Fitting an antibody to the HypC/HybG/HupF family hydrogenase formation chaperone of a Chloroflexota bacterium

A surface that mixes acidic and hydrophobic side chains poses a chemical problem. Covering its hydrophobic groups is favorable, but a carboxylate covered along with them loses its water and needs a polar partner. This chaperone presented such a surface, on a helix and the neighboring strands and loops.

Target sequence: MCRAEPREVLQLDDGRAQVLYDGEPRWVAANGMPALVPGDYVVVYAGEAIELMDRDEAEDILRFNAQLEQMLEEAST

Starting antibody Fv: VH: EVQLVQSGAELKKPGESLKISCKASGYFDPYDWIVWVRQMPGEGLEWMGSINPFFLRTRYSLSFEGRVTFSVDKSTTTAYLQWSSLKVSDSAIYYCARRRSSLFLSPELDPWGQGTLVTVSS VL: DIVMTQSPSSLSASVGDRVTITCRASQSISNYLNWYQQKPGKAPKVLIYAASNLQSGIPSRFSGSGSGSHFTLTISSLQPEDFATYYCQEYGYRSVITFGQGTKVEIK

Computed backbone of the complex, before any changes:
């Protein structure tokens, strides 16, 4: 089961958050979230922000996932 | 199924150091945290802080930062809570619990350890 | 940090009564709230997760409701084994966990 990666919040619009999704801005629903600010990280599922994640936790996970992807690519060569 | 087993009761004097343990029966993934909770006699539950046992990242509540230290021995899947100098006011029951992965939208604290009673008296 | 305020702090009720406990958050937490039961000498046990979902093995007389900043735990018909202290807990934004101060339910 793939773990959902945290996505950086870029900007907010009443009830929605724009997130950086694989390098591209996308709008997701955020009505059920507590107050968000730009620079927060959220977990997105089915077009909806479902969990706020602290920046340093998000960075740990993103770094780990990038390292894992690199290891898998090297093993396939 | 993960279980958390805590070390036994402690009777200490003020000024002594102490390290209590919370052993997990399995390992944790990058999204899991071990949470430490204090319950003073006759009082409610108080979050002390948390440690991610995979990344070793710590979070301390403002009330406990600088007063306690969290650590993990990955080889034994054991988390530790440590004081360098106990006070009488540290007398309490200390619980560990696992925060469940948010990827399943079930981040309740489950399981809980059985608690470690710490008594500090002169 | 989020402040969780439970009410009442304690209550006495008879077997069969409907009991309602409330929990208020200082800011919106969506439905990210759990309820726990703690009996004397025991670790807390989860009753309700995500505001309204009954944990496996918990009797159906327990129910949770609410979202945003106002939440309710209801025991529809109080039983003798429900004598305990109940805590709400927000599972805040990964870094902080806050419990309500607790509600002690005494039978009779």
């Amino acid at each position: 089961m793939c773990r959902a990666e945290p996505r950086e919040v870029l900007q907010l619009d009443d009830g929605r958050a724009q997130v950086l999704y694989d390098g591209e801005p996308r709008w997701v629903a955020a009505n059920g979230m507590p107050a968000l600010v730009p620079g927060d990280y959220v977990v997105v599922y089915a077009g909806e922000a479902i969990e706020l994640m602290d920046r340093d936790e998000a960075e740990d996970i993103l770094r780990f996932n990038a390292q894992l992807e690199q290891m898998l690519e090297e093993a396939s060569t | 199924e993960v279980q958390l087993v805590q070390s036994g009761a402690e009777l200490k004097k003020p000024g002594e150091s102490l390290k209590i343990s919370c052993k997990a029966s399995g390992y944790f993934d990058p999204y899991d945290w071990i949470v430490w909770v204090r319950q003073m006699p006759g009082e409610g539950l108080e979050w002390m802080g948390s440690i991610n046992p995979f990344f070793l990242r710590t979070r301390y509540s403002l009330s406990f930062e600088g007063r306690v230290t969290f650590s993990v021995d990955k080889s034994t899947t054991t988390a530790y809570l440590q004081w360098s100098s106990l006070k009488v006011s540290d007398s309490a029951i200390y619980y560990c619990a696992r925060r469940r992965s948010s990827l399943f939208l079930s981040p309740e604290l489950d399981p809980w350890g059985q608690g470690t009673l710490v008594t500090v008296s002169s | 940090d989020i402040v969780m305020t439970q009410s009442p702090s304690s209550l006495s009720a008879s077997v069969g009564d409907r009991v309602t406990i409330t929990c208020r958050a200082s800011q919106s937490i969506s439905n990210y709230l759990n309820w726990y039961q703690q009996k004397p000498g025991k670790a807390p046990k989860v009753l309700i997760y995500a505001a309204s979902n009954l944990q496996s093995g918990i009797p159906s007389r327990f129910s949770g409701s609410g979202s945003g900043s106002h939440f309710t735990l209801t025991i529809s018909s109080l039983q003798p084994e429900d004598f305990a202290t109940y805590y709400c807990q927000e599972y805040g934004y990964r870094s902080v966990i806050t419990f309500g101060q607790g509600t002690k339910v005494e039978i009779k």

Nothing was measured at the bench, and every structure and effect described here came from a prediction model. Residues are numbered sequentially along each chain, not by an antibody scheme. Antibody residues are labelled heavy-chain or light-chain, and all others belong to the target.

In the starting design, heavy-chain CDR-H1 and CDR-H2 lay along the helix, covering I61 and F64 and pairing with D56, E57 and D60. CDR-H3 reached R3 and I50, while light-chain loops lay around P34, L52 and D54. Each mutant was built from, and compared with, the best design so far, called the reference.

The first mutant changed F to I at heavy-chain position 55, in CDR-H2, where the ring had rested against D60, I61 and F64. It was predicted to bind worse. The model could not place it reliably on the target, so its contacts were unknown. Isoleucine is hydrophobic too, but its smaller, branched shape probably could not replace a flat ring on the helix.

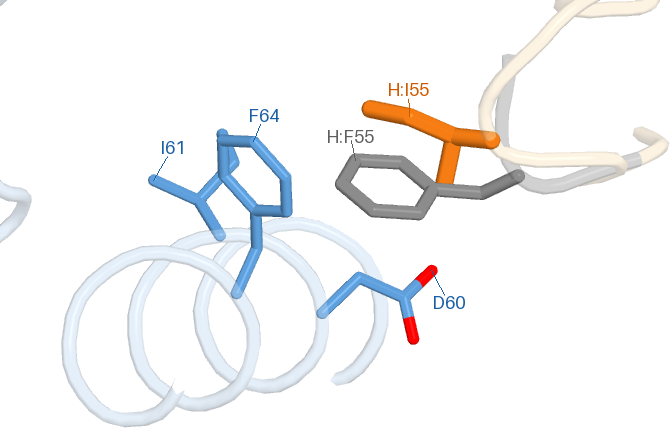
F to I at heavy-chain position 55, overlaid on the reference pose near D60, I61 and F64, with the old side chain gray, the new one orange and target residues blue. In every panel, a dashed line is a polar contact in that particular model; a bond that most other predictions lack is treated as absent in the text.

The next mutant combined R to E at heavy-chain position 57 with L to P at heavy-chain position 103. The arginine had formed salt bridges with D56 and D60, and the leucine, in CDR-H3, had touched R3. The pair was predicted to be severely damaging, and no dependable pose emerged. Glutamate would face like charges, and proline could distort the loop, but their effects could not be separated.

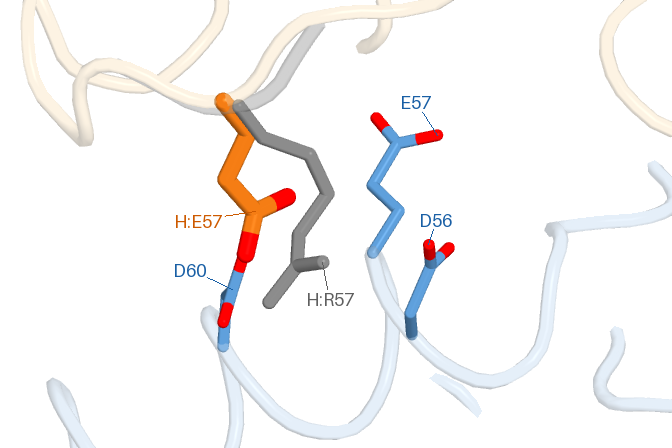
R to E at heavy-chain position 57, overlaid on the reference pose near D56, E57 and D60.

In CDR-L3, Y to G at light-chain position 93 removed a ring that had leaned on P34 and L52. The edit was predicted to be tolerated, without improving on the reference. Glycine only grazed L52, M53 and D54, which suggested that the ring had contributed little.

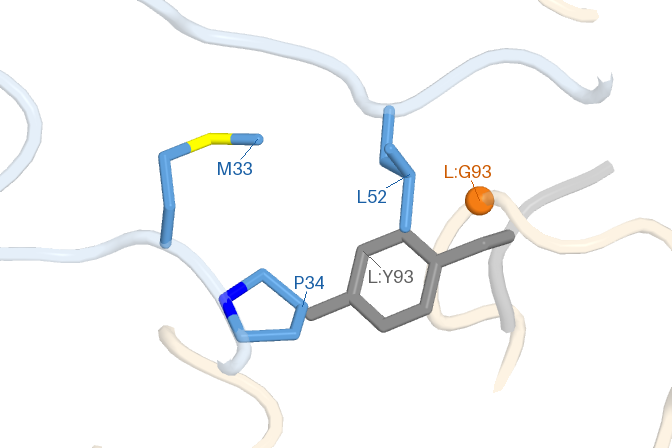
Y to G at light-chain position 93, with P34, L52 and M33.

F to R at heavy-chain position 55 again replaced the ring lying on D60, I61 and F64. This mutant was expected to be a much weaker binder, and its placement was uncertain. Although arginine might pair with D60, a flexible, charged side chain was probably a poor cover for I61 and F64.

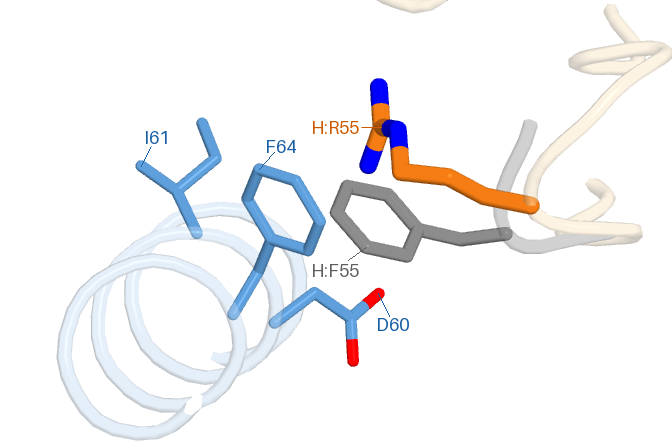
R in place of F at heavy-chain position 55, superimposed on the reference pose beside D60, I61 and F64.

F to Y at heavy-chain position 55 added just a hydroxyl to that same helix-facing ring. The mutant came out behind in the prediction. Tyrosine lay against D60 and hydrogen-bonded to its backbone, but no longer covered I61 or F64. The antibody shifted, gaining some contacts elsewhere and losing the salt bridge from heavy-chain R59 to D56. Satisfying the hydroxyl may have drawn the ring off its hydrophobic seat.

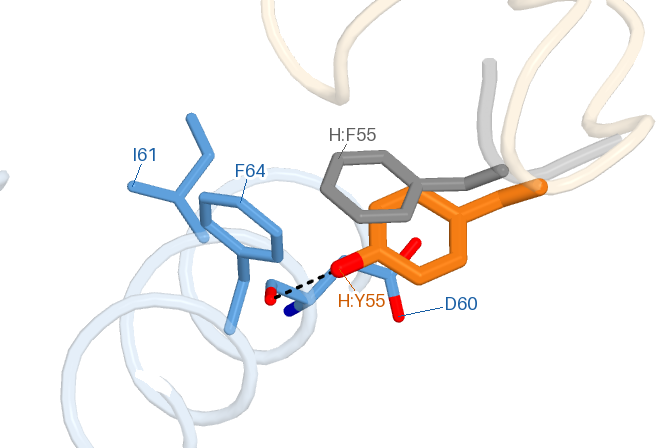
F to Y at heavy-chain position 55, with D60, I61 and F64.

L to M at heavy-chain position 105 altered a CDR-H3 residue that had sat against I50. Predicted binding was essentially unchanged. Methionine kept I50 and reached Y45, while light-chain Y93 let go of L52. Either hydrophobic side chain seemed adequate on these strands.

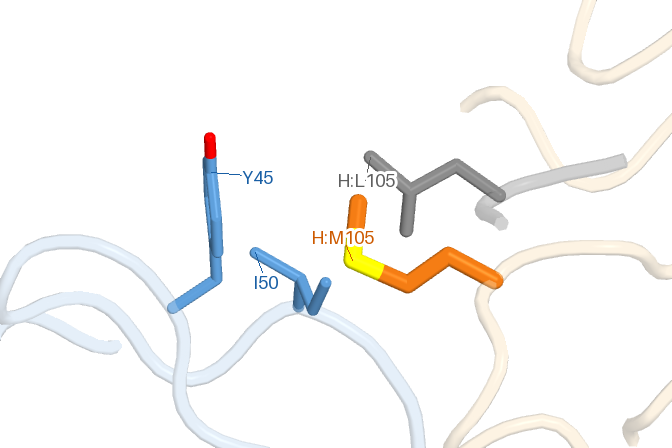
L to M at heavy-chain position 105, with Y45 and I50.

L to N at heavy-chain position 103 put an amide where leucine had touched R3. This mutant came out level in the prediction. Asparagine merely brushed R3 and E51, so leucine had apparently added little in this pose.

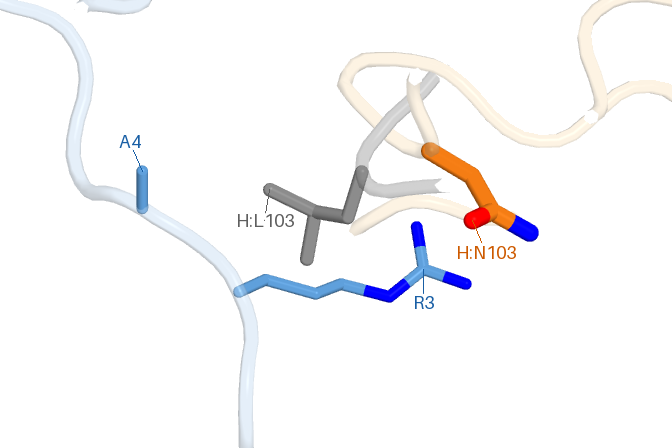
L to N at heavy-chain position 103, with R3 and A4.

Two CDR-L3 edits came together, R to P at light-chain position 94 and S to N at light-chain position 95. The arginine had scarcely reached D54, and the serine had hydrogen-bonded to it. The mutant was predicted to bind better and became the reference, carrying both edits forward. Proline settled against L52, M53 and D54, and asparagine against D54. The pose shifted, bringing heavy-chain L103 onto E5, P6 and V43 and taking light-chain Y93 off P34 and L52. A stiffer loop may have seated the antibody more snugly, though neither edit was tested alone.

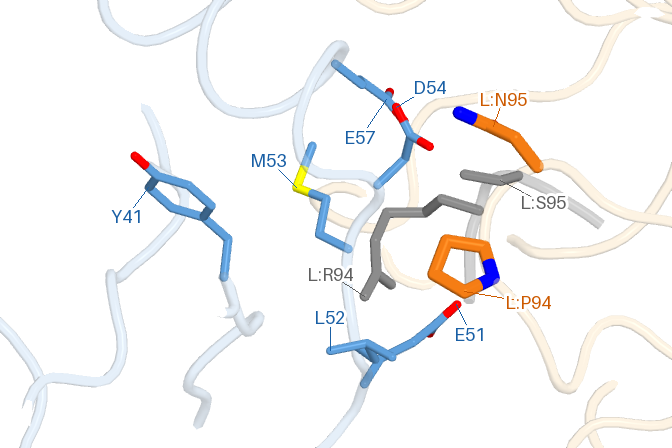
R to P at light-chain position 94 and S to N at light-chain position 95, with L52, M53, D54 and E57 among the target residues.

N to I at light-chain position 95 replaced the amide now resting on D54. The edit was predicted to be tolerated, and the reference stood. Isoleucine lay against D54 as well, implying that a polar group was not required there.

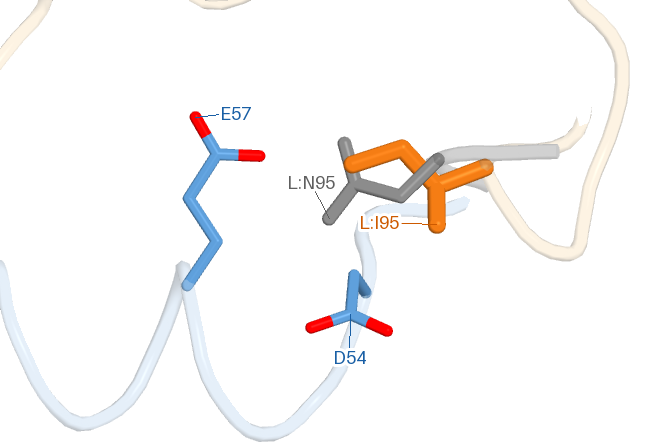
N to I at light-chain position 95, with D54 and E57.

R to H at heavy-chain position 57 changed a residue that lay along D56 and formed a salt bridge with D60, albeit near the like charge of R63. A weaker binder was expected from this edit. Histidine stayed on D56 and hydrogen-bonded to it, but the bridge to D60 was gone. Being shorter and mostly neutral, it probably could not match arginine against these acids.

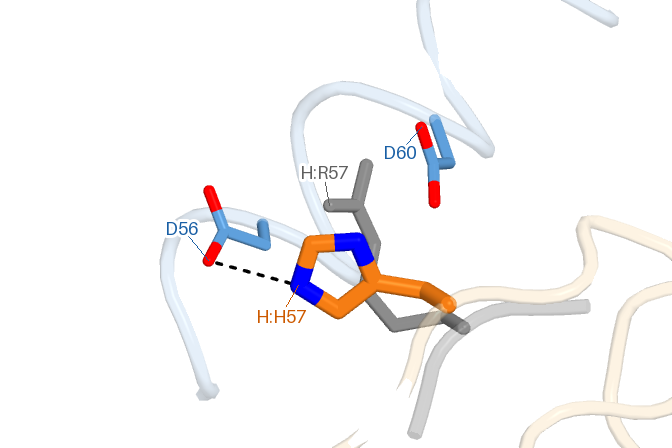
R to H at heavy-chain position 57, with D56 and D60.

I to Y at light-chain position 29, in CDR-L1, enlarged a residue that had made no lasting contact with the target. The edit was predicted to be advantageous and was kept in a new reference. Tyrosine reached P34, and light-chain Y93 returned to L52. Aromatic rings stack well on proline, which may have outweighed the hydrogen bonds lost from heavy-chain S102 to E51 and from light-chain Y32 to the I50 backbone.

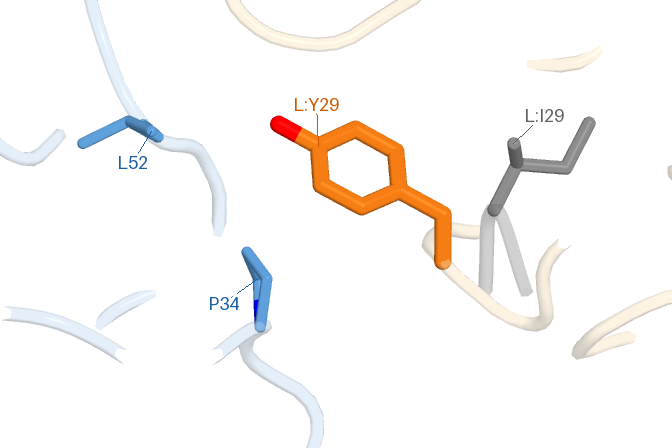
I to Y at light-chain position 29, with P34 and L52.

Another mutant joined S to K at heavy-chain position 101 with N to D at light-chain position 95. In the current reference, both old residues hydrogen-bonded to E57. The mutant came out far behind in the prediction. Lysine formed salt bridges with E51 and E57, but aspartate placed a negative charge beside E57. The pose moved, and heavy-chain L103 left E5, P6 and M53. Repulsion, crowding by lysine, or both could have been responsible; new salt bridges did not ensure a better design.

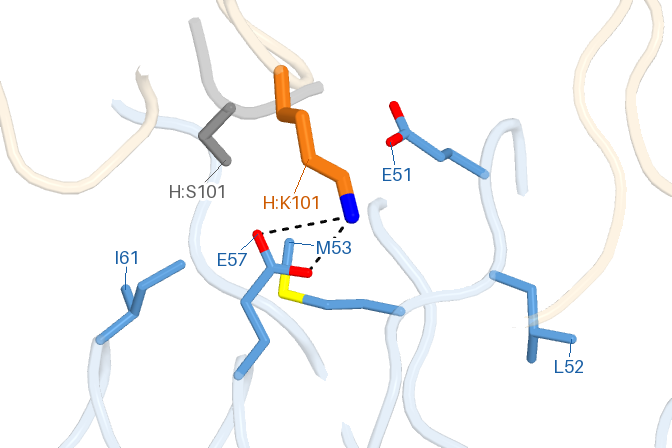
S to K at heavy-chain position 101, with E51, M53 and E57 among the target residues.

L to P at heavy-chain position 103 was next paired with Y to R at light-chain position 29. By now the leucine nestled among A4, E5, P6, V43, M53 and I61, while the tyrosine covered P34. The combination was predicted to bind much worse. Proline retained only A4, whereas arginine still lay on P34. The vacated hydrophobic patch was a plausible cause, since leucine covered far more here than when asparagine had replaced it harmlessly. However, both mutants containing this proline also carried another edit, so its share remained unknown.

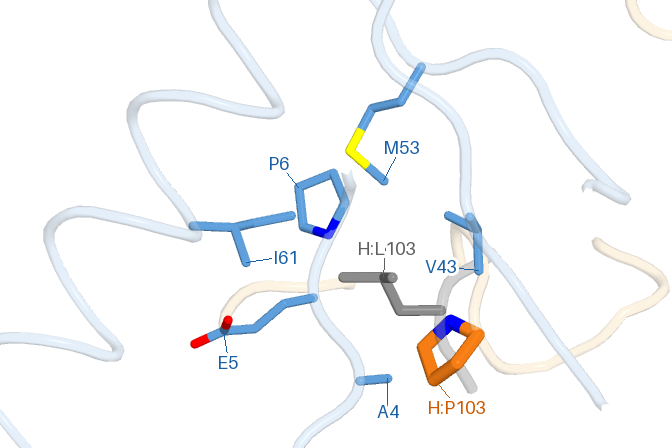
L to P at heavy-chain position 103, with A4, E5, P6, V43, M53 and I61.

Y to F at light-chain position 93 took the hydroxyl from a ring touching L52. The prediction showed no real change. Phenylalanine spread over L52, M53 and D54 without benefit, consistent with the indifference to glycine seen earlier.

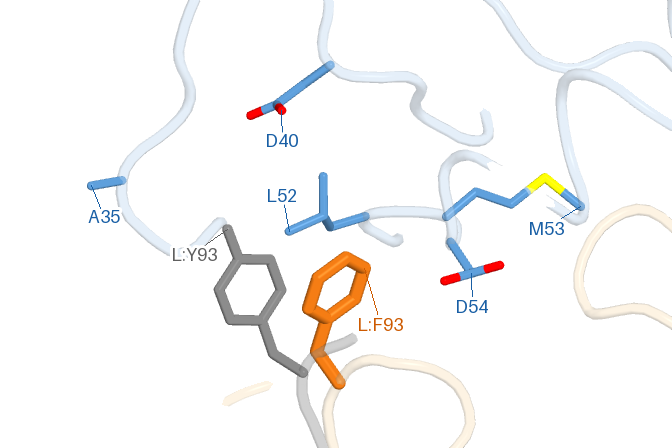
Y to F at light-chain position 93, with L52, M53 and D54 among the target residues.

Y to V at heavy-chain position 31, in CDR-H1, came with F to V at heavy-chain position 54. The tyrosine had touched I61 and hydrogen-bonded to N65, and the phenylalanine had rested on F64. Together the edits were predicted to be damaging. Heavy-chain V31 kept I61 but not N65, and heavy-chain V54 made no persistent contact. Reduced coverage of the helix, from either edit or both, probably outweighed a new salt bridge between heavy-chain D29 and R3.

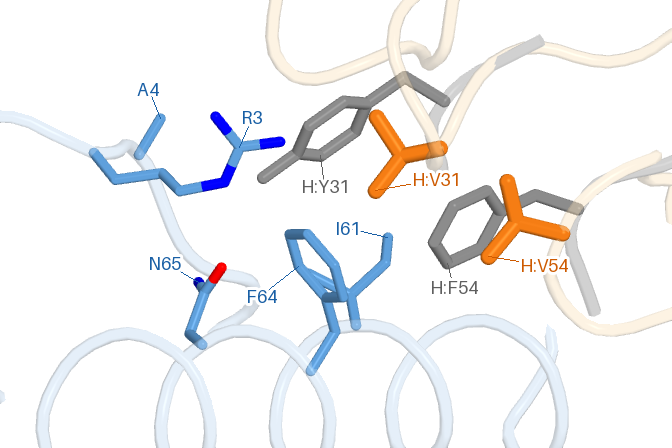
Y to V at heavy-chain position 31 and F to V at heavy-chain position 54, with I61, F64 and N65 among the target residues.

S to T at heavy-chain position 101 was combined with Y to E at light-chain position 29. The serine had hydrogen-bonded to E57, and the tyrosine had covered P34. This mutant was expected to be a weaker binder. Threonine preserved the hydrogen bond and added contact with M53, while glutamate lost hold of the target. Uncovering P34 seemed the likelier cause, although threonine could not be cleared.

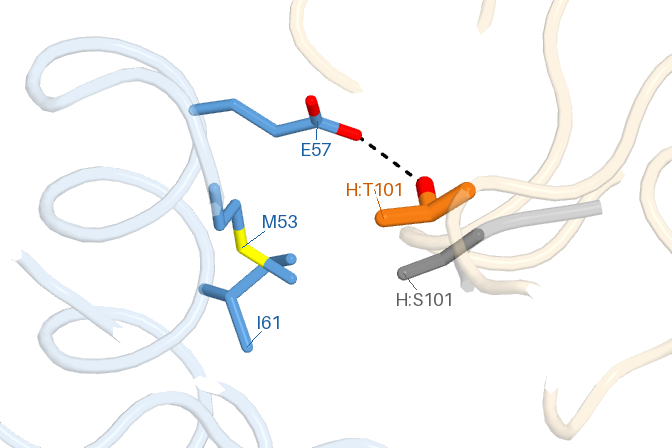
S to T at heavy-chain position 101, with M53, E57 and I61.

S to L at heavy-chain position 102 accompanied Y to L at light-chain position 91. The serine had only skimmed V43, E51 and M53, and the tyrosine had hardly met E51. The mutant came out ahead in the prediction and became the reference. Heavy-chain L102 lay against E51, while light-chain L91 had no stable target contact. Light-chain Y93 extended onto M53 and D54, and heavy-chain R57 lost a salt bridge to D56. Closer packing along the strand may have helped, but the contacts did not reveal which edit mattered.

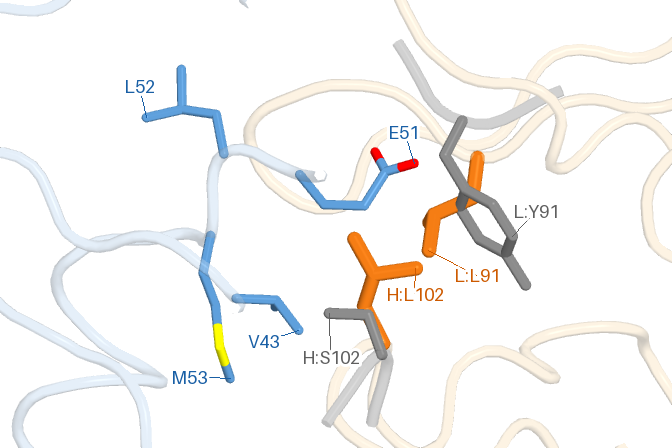
S to L at heavy-chain position 102 and Y to L at light-chain position 91, with V43, E51, L52 and M53.

That mutant was the best design overall, carrying heavy-chain L102 and light-chain Y29, L91, P94 and N95. Its interface was modelled with confidence, and it was predicted to bind far better than the starting antibody.

Final antibody Fv: VH: EVQLVQSGAELKKPGESLKISCKASGYFDPYDWIVWVRQMPGEGLEWMGSINPFFLRTRYSLSFEGRVTFSVDKSTTTAYLQWSSLKVSDSAIYYCARRRSLLFLSPELDPWGQGTLVTVSS VL: DIVMTQSPSSLSASVGDRVTITCRASQSYSNYLNWYQQKPGKAPKVLIYAASNLQSGIPSRFSGSGSGSHFTLTISSLQPEDFATYYCQELGYPNVITFGQGTKVEIK

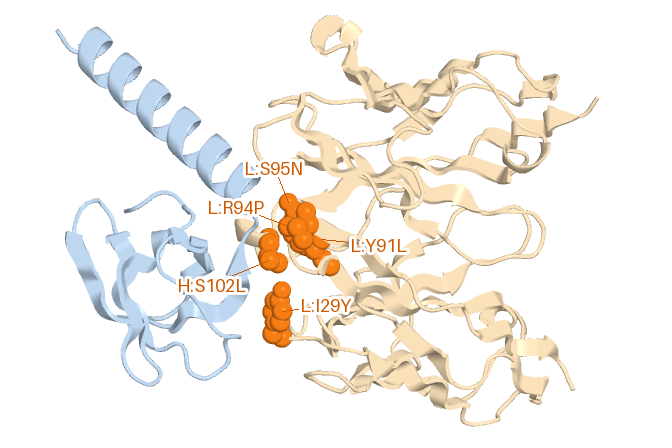
The final complex, with the target pale blue, the antibody pale orange and side chains that differ from the start as orange spheres.

The predictions favored hydrophobic cover on the helix, with polar partners for its acids. The clearest preferences were for phenylalanine at heavy-chain position 55, over I61 and F64, and arginine at heavy-chain position 57, beside D56 and D60. Paired edits also supported keeping the rings at heavy-chain positions 31 and 54. Heavy-chain W33 and S101 supplied hydrogen bonds to E57, and heavy-chain R59 paired with D54, though none was tested alone.

Away from the helix, the predictions favored tyrosine at light-chain position 29 against P34 and, less certainly, leucine at heavy-chain position 103 between P6, M53 and I61. Light-chain P94 with N95, and heavy-chain L102 with light-chain L91, were supported as pairs. Light-chain positions 93 and 95 and heavy-chain position 105 allowed some variety. The predictions argued against shrinking the helix-facing rings, or adding a hydroxyl or a charge at heavy-chain position 55. On the evidence of paired edits only, they also discouraged proline at heavy-chain position 103 and new carboxylates facing the target's acids.